Biochemist: The target is a DUF317 domain-containing protein from Streptacidiphilus, possibly just one domain of it. The binder is a nanobody, numbered sequentially along its chain.

Target sequence: MLTDHEATAVLDLITRRGWAVVATPDGNVHGTSPDGRIYLAWLPEDPSAWSRGIIWDLHVRPEHGPGWRQEFGPDTPSTAVAAFLAALLAPVA

Starting nanobody: QVQLVESGGGLVQAGGSLRLSCAASGFTVYTNFMYWYRQAPGKEREWVAAILPYGFGTEYADSVKGRFTISRDNAKNTVYLQMNSLKPEDTAVYYCYVYDSGDYWGQGTQVTVSA

Backbone model:
Amino acid sequence: MLTDHEATAVLDLITRRGWAVVATPDGNVHGTSPDGRIYLAWLPEDPSAWSRGIIWDLHVRPEHGPGWRQEFGPDTPSTAVAAFLAALLAPVA
Amino acid sequence: QVQLVESGGGLVQAGGSLRLSCAASGFTVYTNFMYWYRQAPGKEREWVAAILPYGFGTEYADSVKGRFTISRDNAKNTVYLQMNSLKPEDTAVYYCYVYDSGDYWGQGTQVTVSA
């Protein structure tokens, strides 16, 4: 099953970028970018996510233009998810 | 295949209440941001409220905060907007909106608040 270090690469990245990060009592984690335009959920304990085969759910809500969404399953390495986010958040300040 | 159908609009006196519904199909409401927007005659469409995925939270425009409540019923795949203490300036067509592999809008439901 998933361990804490499988999420660590992603959680460390968003923490360094100043995201608001909330762990809920059921064991899921929710992150919101400082401008509120990007939301990321890590969902190891959400039954609806499990039934859909996902563990990461990313929502992007740009100030202008359409929003979009990216999901990742439990077989996707967390380092690959982190690389995706790093590219999305470029350029780095 | 994504569809949003609003209902529950109507004519109500100032100070009254109304509940709007947005029945969704083709996607799961629980896992998405769901939004209410409104557009008064001759004005640009404005954001009213949002409900965040997975029960994480809700957000409101300042003009409706404390009077409007967004909620959802996951079993019915439906989002609601409870509108209390209605004012004539709340008169508008109310639209449900989601982004899920594209932008999807409902057809809108008219709310008219008389003095």

Where is the site?

Structural biologist: Mainly on the target's strands, around Y39, D57, H59 and R69, and on adjoining loops. All structures and binding effects here are model predictions, not experimental findings. Each step is compared with the reference, the best design so far.

Biochemist: Binder T31, in CDR1, rests against target R52 and hydrogen-bonds to H59 and R69. Could T31L boost binding?

Structural biologist: Yes, it is predicted to, and it becomes the reference. Leucine keeps only the backbone bond to target R69, but touches S48 as well as R52. Its longer reach may outweigh the lost polar contacts.

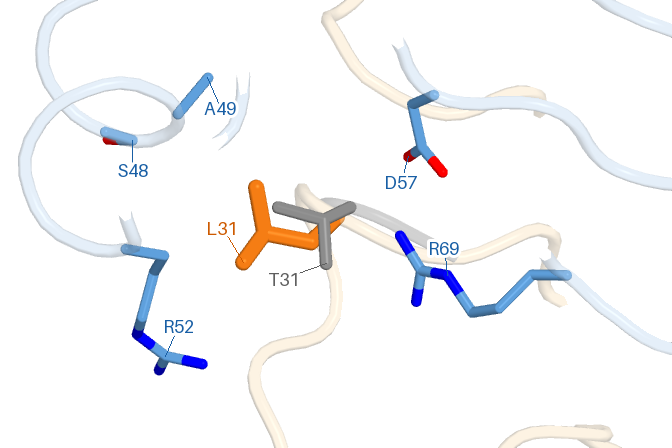
T31L near target S48, R52 and R69, with the old side chain gray, the new one orange and target residues blue. These views use one predicted model apiece and draw its polar contacts as dashes; the text goes by what most predictions agree on, which may be fewer bonds.

Biochemist: Binder Y54, in CDR2, lies against target Y39, A41 and L43 and hydrogen-bonds to D57. Should Y54R bind worse than the reference?

Structural biologist: Yes, far worse by prediction, with no reliable pose. Arginine could in principle pair with the aspartate, but in these surroundings it apparently cannot replace the ring.

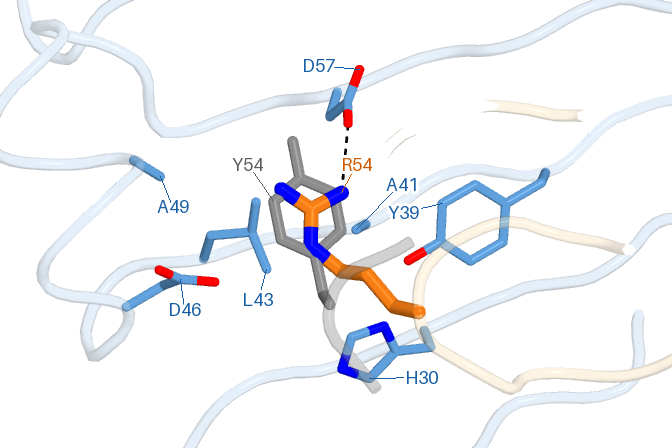
Y54R near target Y39, L43, D46 and D57.

Biochemist: Would you expect Y54N, at that same tyrosine, to destabilise the complex?

Structural biologist: Yes, it is likely much less stable, and no convincing pose emerges. Asparagine can hydrogen-bond, but is probably too short to span target L43 and D57.

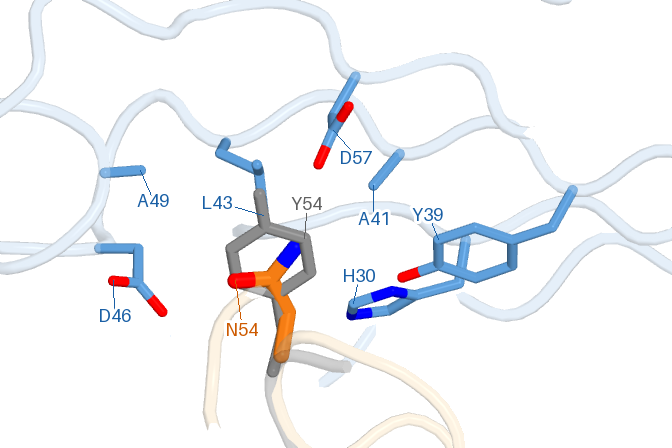
Y54N laid onto the earlier pose, near target Y39, L43 and D57.

Biochemist: Binder L31 touches target S48 and R52, and its backbone bonds to R69. Could L31G strengthen binding?

Structural biologist: No, it is expected to weaken it greatly, leaving the pose uncertain. Glycine removes the side chain and may make CDR1 too flexible.

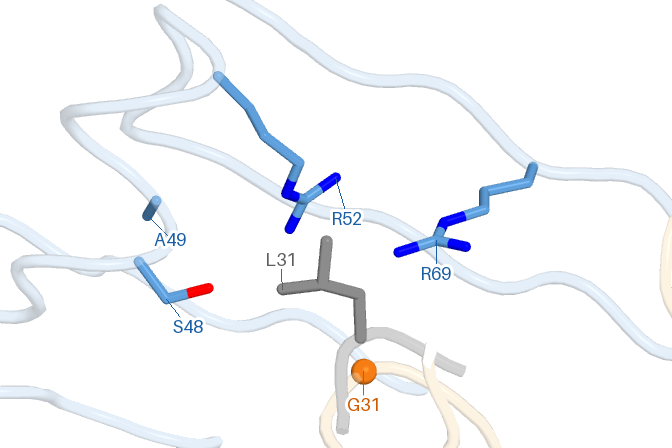
L31G near target S48, R52 and R69.

Biochemist: Binder F33, in CDR1, touches target Y39 and H59, while Y54 still bonds to D57. Should F33M with Y54R bind worse?

Structural biologist: No, the pair is predicted to bind far better, and it is our new reference. M33 keeps the contact with target H59. R54 forms salt bridges with target D46 and D57, hydrogen-bonds to Y39 and touches L43, despite the like charge of R69 nearby. Binder Y35 and Y37 gain contact with target G67, and binder W47 with R61, while binder Y30 loses its contacts.

Y54R alone fares badly, so perhaps flexible methionine lets the binder settle where arginine reaches both acids. F33M is not tested alone, so its own contribution is unknown.

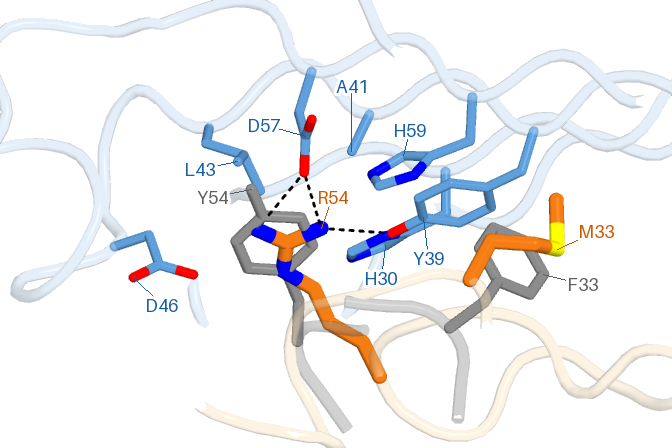
F33M and Y54R near target Y39, D46, D57 and H59.

Biochemist: Binder P53, in CDR2, sits against target Y39 and H59, and R54 bridges the two acids. Would P53D with R54Y destabilise the complex?

Structural biologist: Yes, likely severely, and the model finds no dependable pose. Tyrosine cannot form salt bridges, and aspartate puts a negative charge near target D57. Either could be responsible.

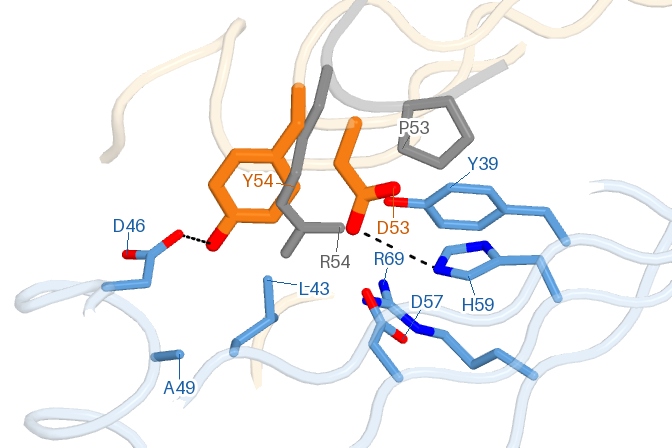
P53D and R54Y near target Y39, D46, D57 and H59.

Biochemist: Binder M33 leans on target H59. Could M33V improve binding?

Structural biologist: No, predicted binding falls sharply. Valine still touches target H59, but binder R54 loses its hydrogen bond to target Y39. A short, branched side chain may seat the loops differently, though the contacts hardly explain so large a drop.

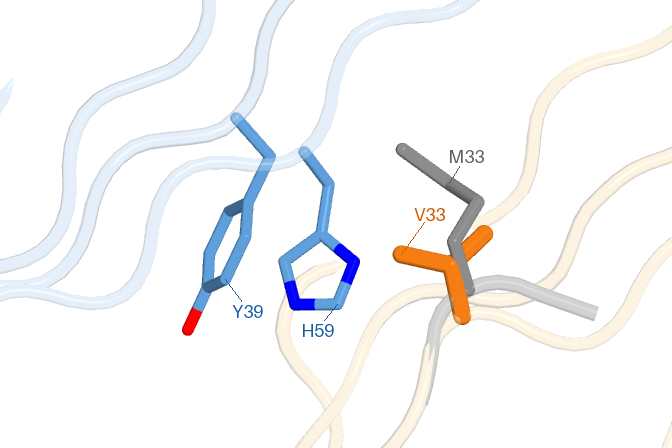
M33V near target Y39 and H59.

Biochemist: Binder Y97, in CDR3, covers target P66 and G67 and hydrogen-bonds to the G67 backbone. Should Y97D bind worse than the reference?

Structural biologist: Yes, it is expected to bind much worse. Aspartate makes no lasting contact, binder Y35 and Y37 lose target G67, and binder R54 loses target L43. The ring probably supports a group of tyrosines against this loop, which a small, charged residue cannot do.

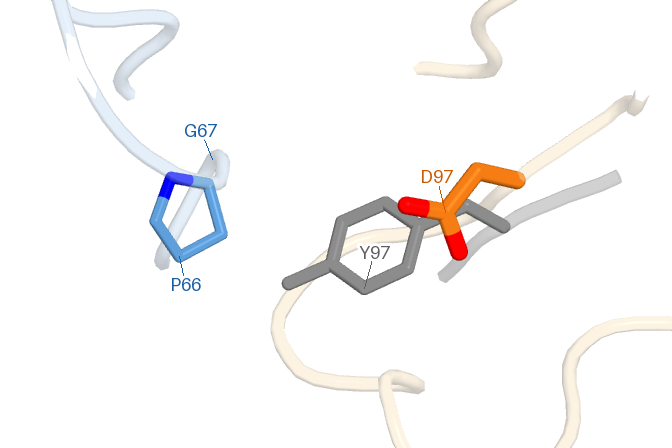
Y97D near target P66 and G67.

Biochemist: Back to binder R54, paired with target D46 and D57. Would you expect R54W to destabilise the complex?

Structural biologist: Yes, the predicted loss is large. Tryptophan contacts target Y39, L43, D46, S48 and A49 and hydrogen-bonds to D57. But both salt bridges go, as does the one between binder D100 and target R69. Charge pairing seems to matter more here than broad contact.

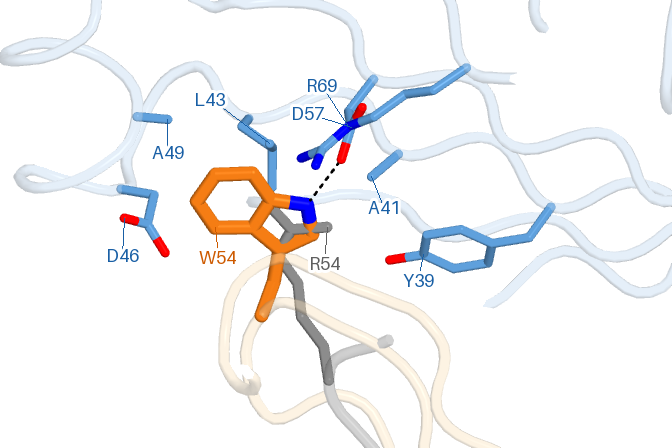
R54W near target Y39, L43, D46 and D57.

Biochemist: Binder F56, in CDR2, lies on target V22, H30 and Y39, and Y97 covers P66 and G67. Could F56Q with Y97T boost binding?

Structural biologist: No, the pair is predicted to reduce binding greatly, and the pose shifts. Q56 keeps target H30 and Y39 but loses V22, while T97 has no stable contact. Binder Y37 and L52 also lose their hold. Removing two rings probably weakens both patches, but their effects cannot be separated.

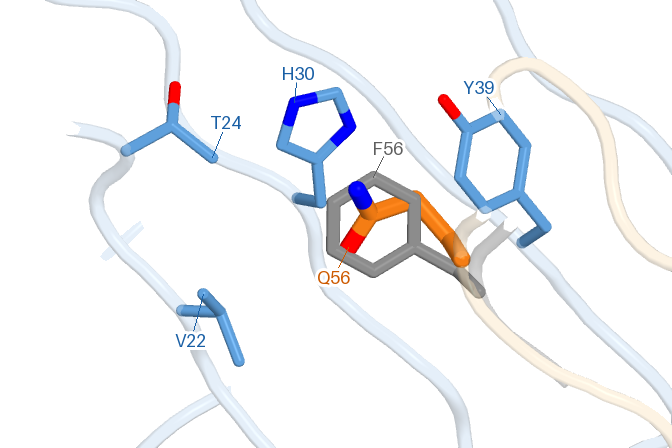
F56Q near target V22, H30 and Y39.

Biochemist: In CDR1, binder N32 hydrogen-bonds to target R69. Binder Y35 bonds to the target's V60 backbone and touches R61 and G67. Should N32W with Y35G bind worse?

Structural biologist: Yes, far worse is the prediction, with no trustworthy pose. Tryptophan may crowd a polar spot, and glycine removes both ring and hydroxyl. Either might be enough.

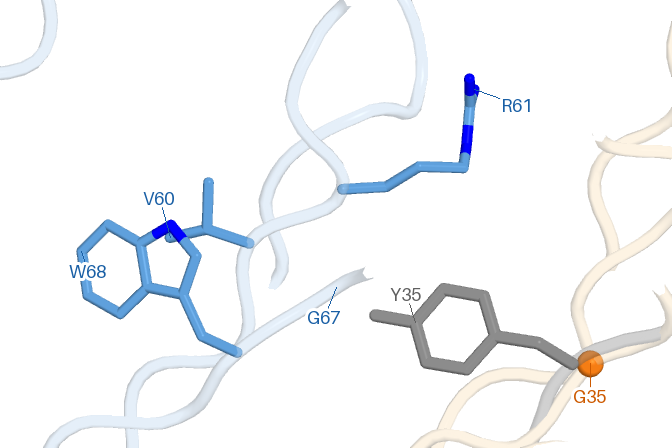
Y35G laid onto the earlier pose, near target V60, R61 and G67.

Biochemist: Binder P53 meets target Y39 and H59, and Y97 meets P66 and G67. Would P53N with Y97L destabilise the complex?

Structural biologist: Yes, likely by a wide margin, and the pose is unresolved. Asparagine lacks proline's rigidity, and leucine, although hydrophobic, cannot supply tyrosine's hydrogen bond. Both may contribute.

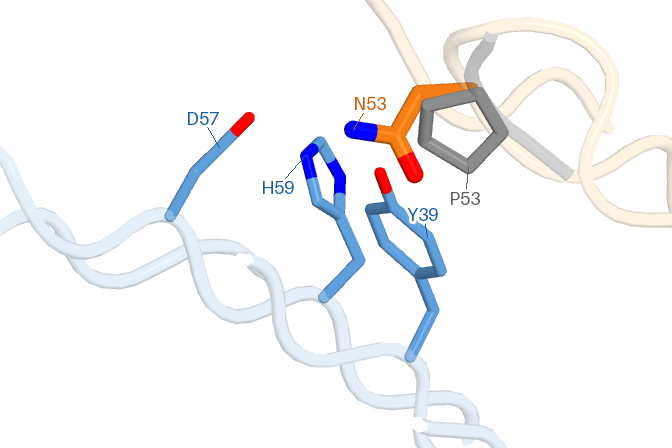
P53N laid onto the earlier pose, near target Y39, D57 and H59.

Biochemist: Could R54H with Y97S strengthen binding, replacing the binder's arginine at target D46 and D57 and its tyrosine at P66 and G67?

Structural biologist: No, modelled binding weakens drastically, and no clear pose appears. Histidine is shorter and mostly uncharged, and serine's hydroxyl has little reach, so both patches may suffer.

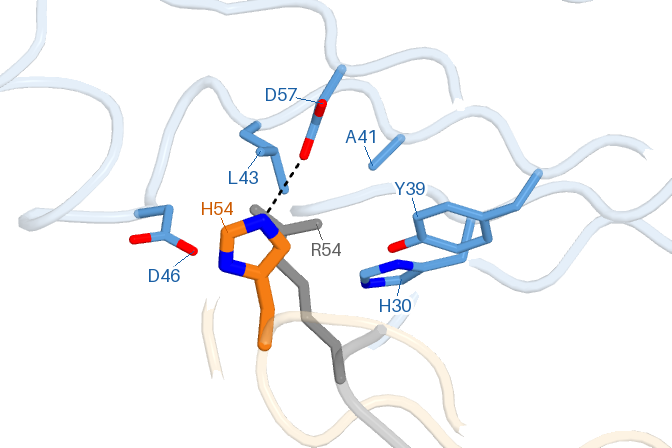
R54H near target Y39, D46 and D57.

Biochemist: Should R54N alone, at that same bridging arginine, bind worse than the reference?

Structural biologist: Yes, it is predicted to be far worse, again without a reliable pose. Asparagine fares badly beside either F33 or M33 of the binder, which suggests that polarity without length or charge is insufficient.

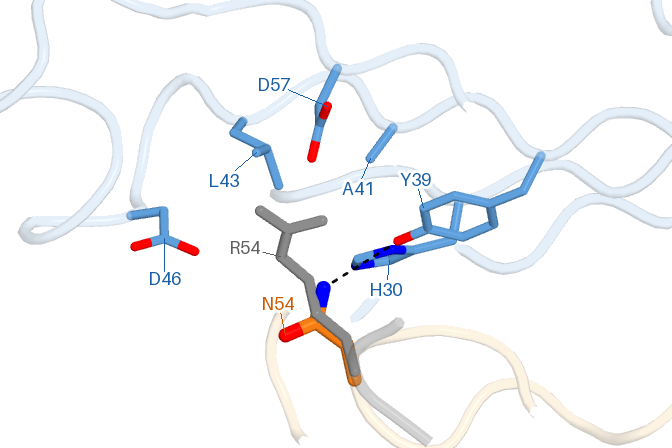
R54N near target Y39, D46 and D57.

Biochemist: Binder D103, in CDR3, only grazes target P66 and G67. Would you expect D103E to destabilise the complex?

Structural biologist: No, the complex is likely stabilised, and this becomes the reference. Glutamate rests against target P66, and binder Y99 gains contact with target G67. The charge is unchanged, so the extra methylene's reach probably helps.

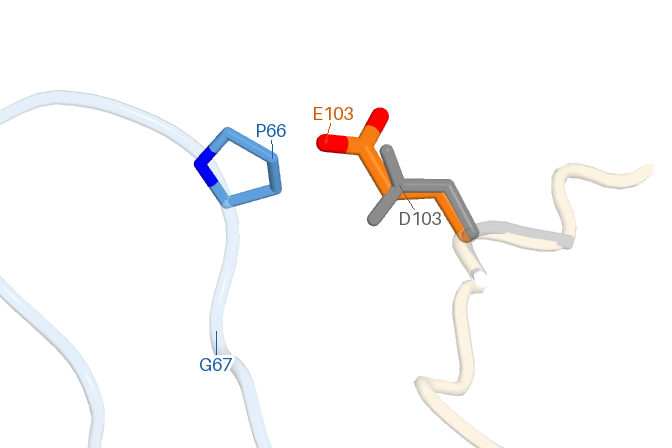
D103E near target P66 and G67.

Biochemist: Binder P53 still sits against target Y39 and H59. Could P53K boost binding?

Structural biologist: No, it is expected to reduce binding greatly, leaving no credible pose. This mutation isolates the position. Proline's compact ring may both fit the space and shape CDR2 to present binder R54.

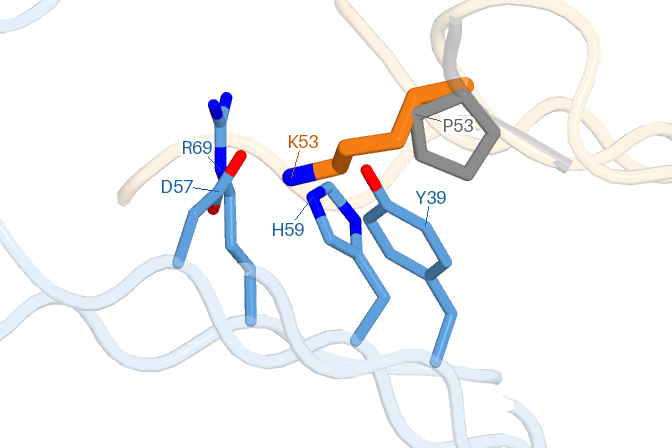
P53K laid onto the earlier pose, near target Y39, D57, H59 and R69.

Biochemist: Binder L52, in CDR2, touches target T32 and Y39. Should L52Y bind worse?

Structural biologist: No, computed binding is about the same, so the reference stays. Tyrosine keeps both contacts and hydrogen-bonds to the target's G36 backbone. That bond may merely repay the cost of stripping water from the polar groups.

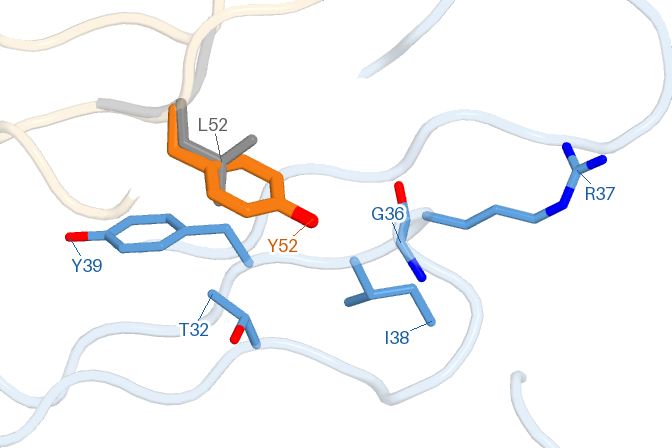
L52Y near target T32, G36 and Y39.

Biochemist: Binder L31 now only brushes target S48, D57, H59 and R69, while E103 touches P66. Would L31R with E103Y destabilise the complex?

Structural biologist: No, stability likely stays about level, and neither is kept. R31 touches target S48, and its backbone bonds to R69. Y103 retains target P66, but binder Y99 loses target G67. Both positions seem tolerant, although opposite effects could be cancelling.

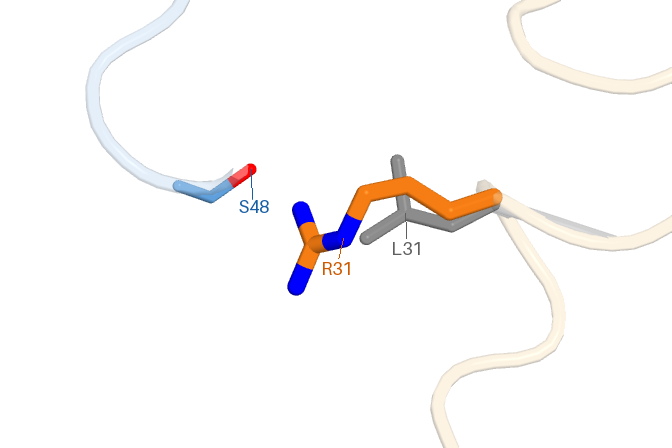
L31R near target S48.

Biochemist: Binder Y99, in CDR3, lies along target G67, W68 and R69. Could Y99V improve binding?

Structural biologist: No, it is predicted to reduce binding. Valine keeps target W68 and R69 and adds a backbone bond to R69, but loses G67. Binder P53 also loses target H59, and binder R54 its bond to target Y39. The larger ring may help seat the whole binder.

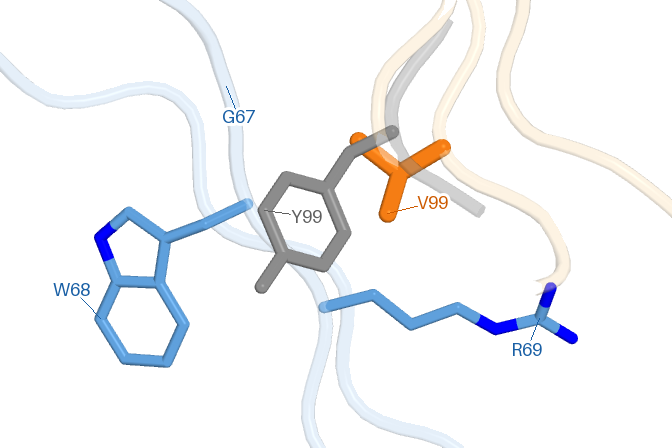
Y99V near target G67, W68 and R69.

Biochemist: Which design is best overall?

Structural biologist: The one carrying T31L, F33M, Y54R and D103E. It is predicted to bind far better than the start, with a confidently modelled interface.

Final nanobody: QVQLVESGGGLVQAGGSLRLSCAASGFTVYLNMMYWYRQAPGKEREWVAAILPRGFGTEYADSVKGRFTISRDNAKNTVYLQMNSLKPEDTAVYYCYVYDSGEYWGQGTQVTVSA

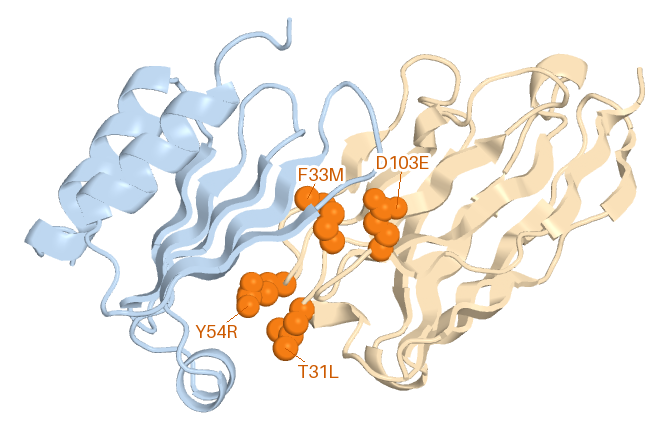
The final complex, with the target pale blue, the binder pale orange and side chains that differ from the start as orange spheres.

Biochemist: What does this target want from a binder?

Structural biologist: The predictions favor a long, positive side chain at binder position 54 to pair with target D46 and D57, but arginine succeeds only alongside methionine at 33. They favor proline at binder 53, against target Y39 and H59. Along the target's P66 to R69 stretch, they favor binder tyrosines at 97 and 99, and glutamate over aspartate at 103.

Binder Y35 and F56 supply further ring contacts, and N32 and D100 give target R69 polar partners, though none is tested alone. Binder 52 accepts leucine or tyrosine, and at 31 leucine is preferred to threonine.

The predictions argue against glycine at binder 31, valine at 33, lysine at 53, smaller replacements for the CDR3 tyrosines, and trading the salt bridges at 54 for a neutral side chain, however much surface it covers.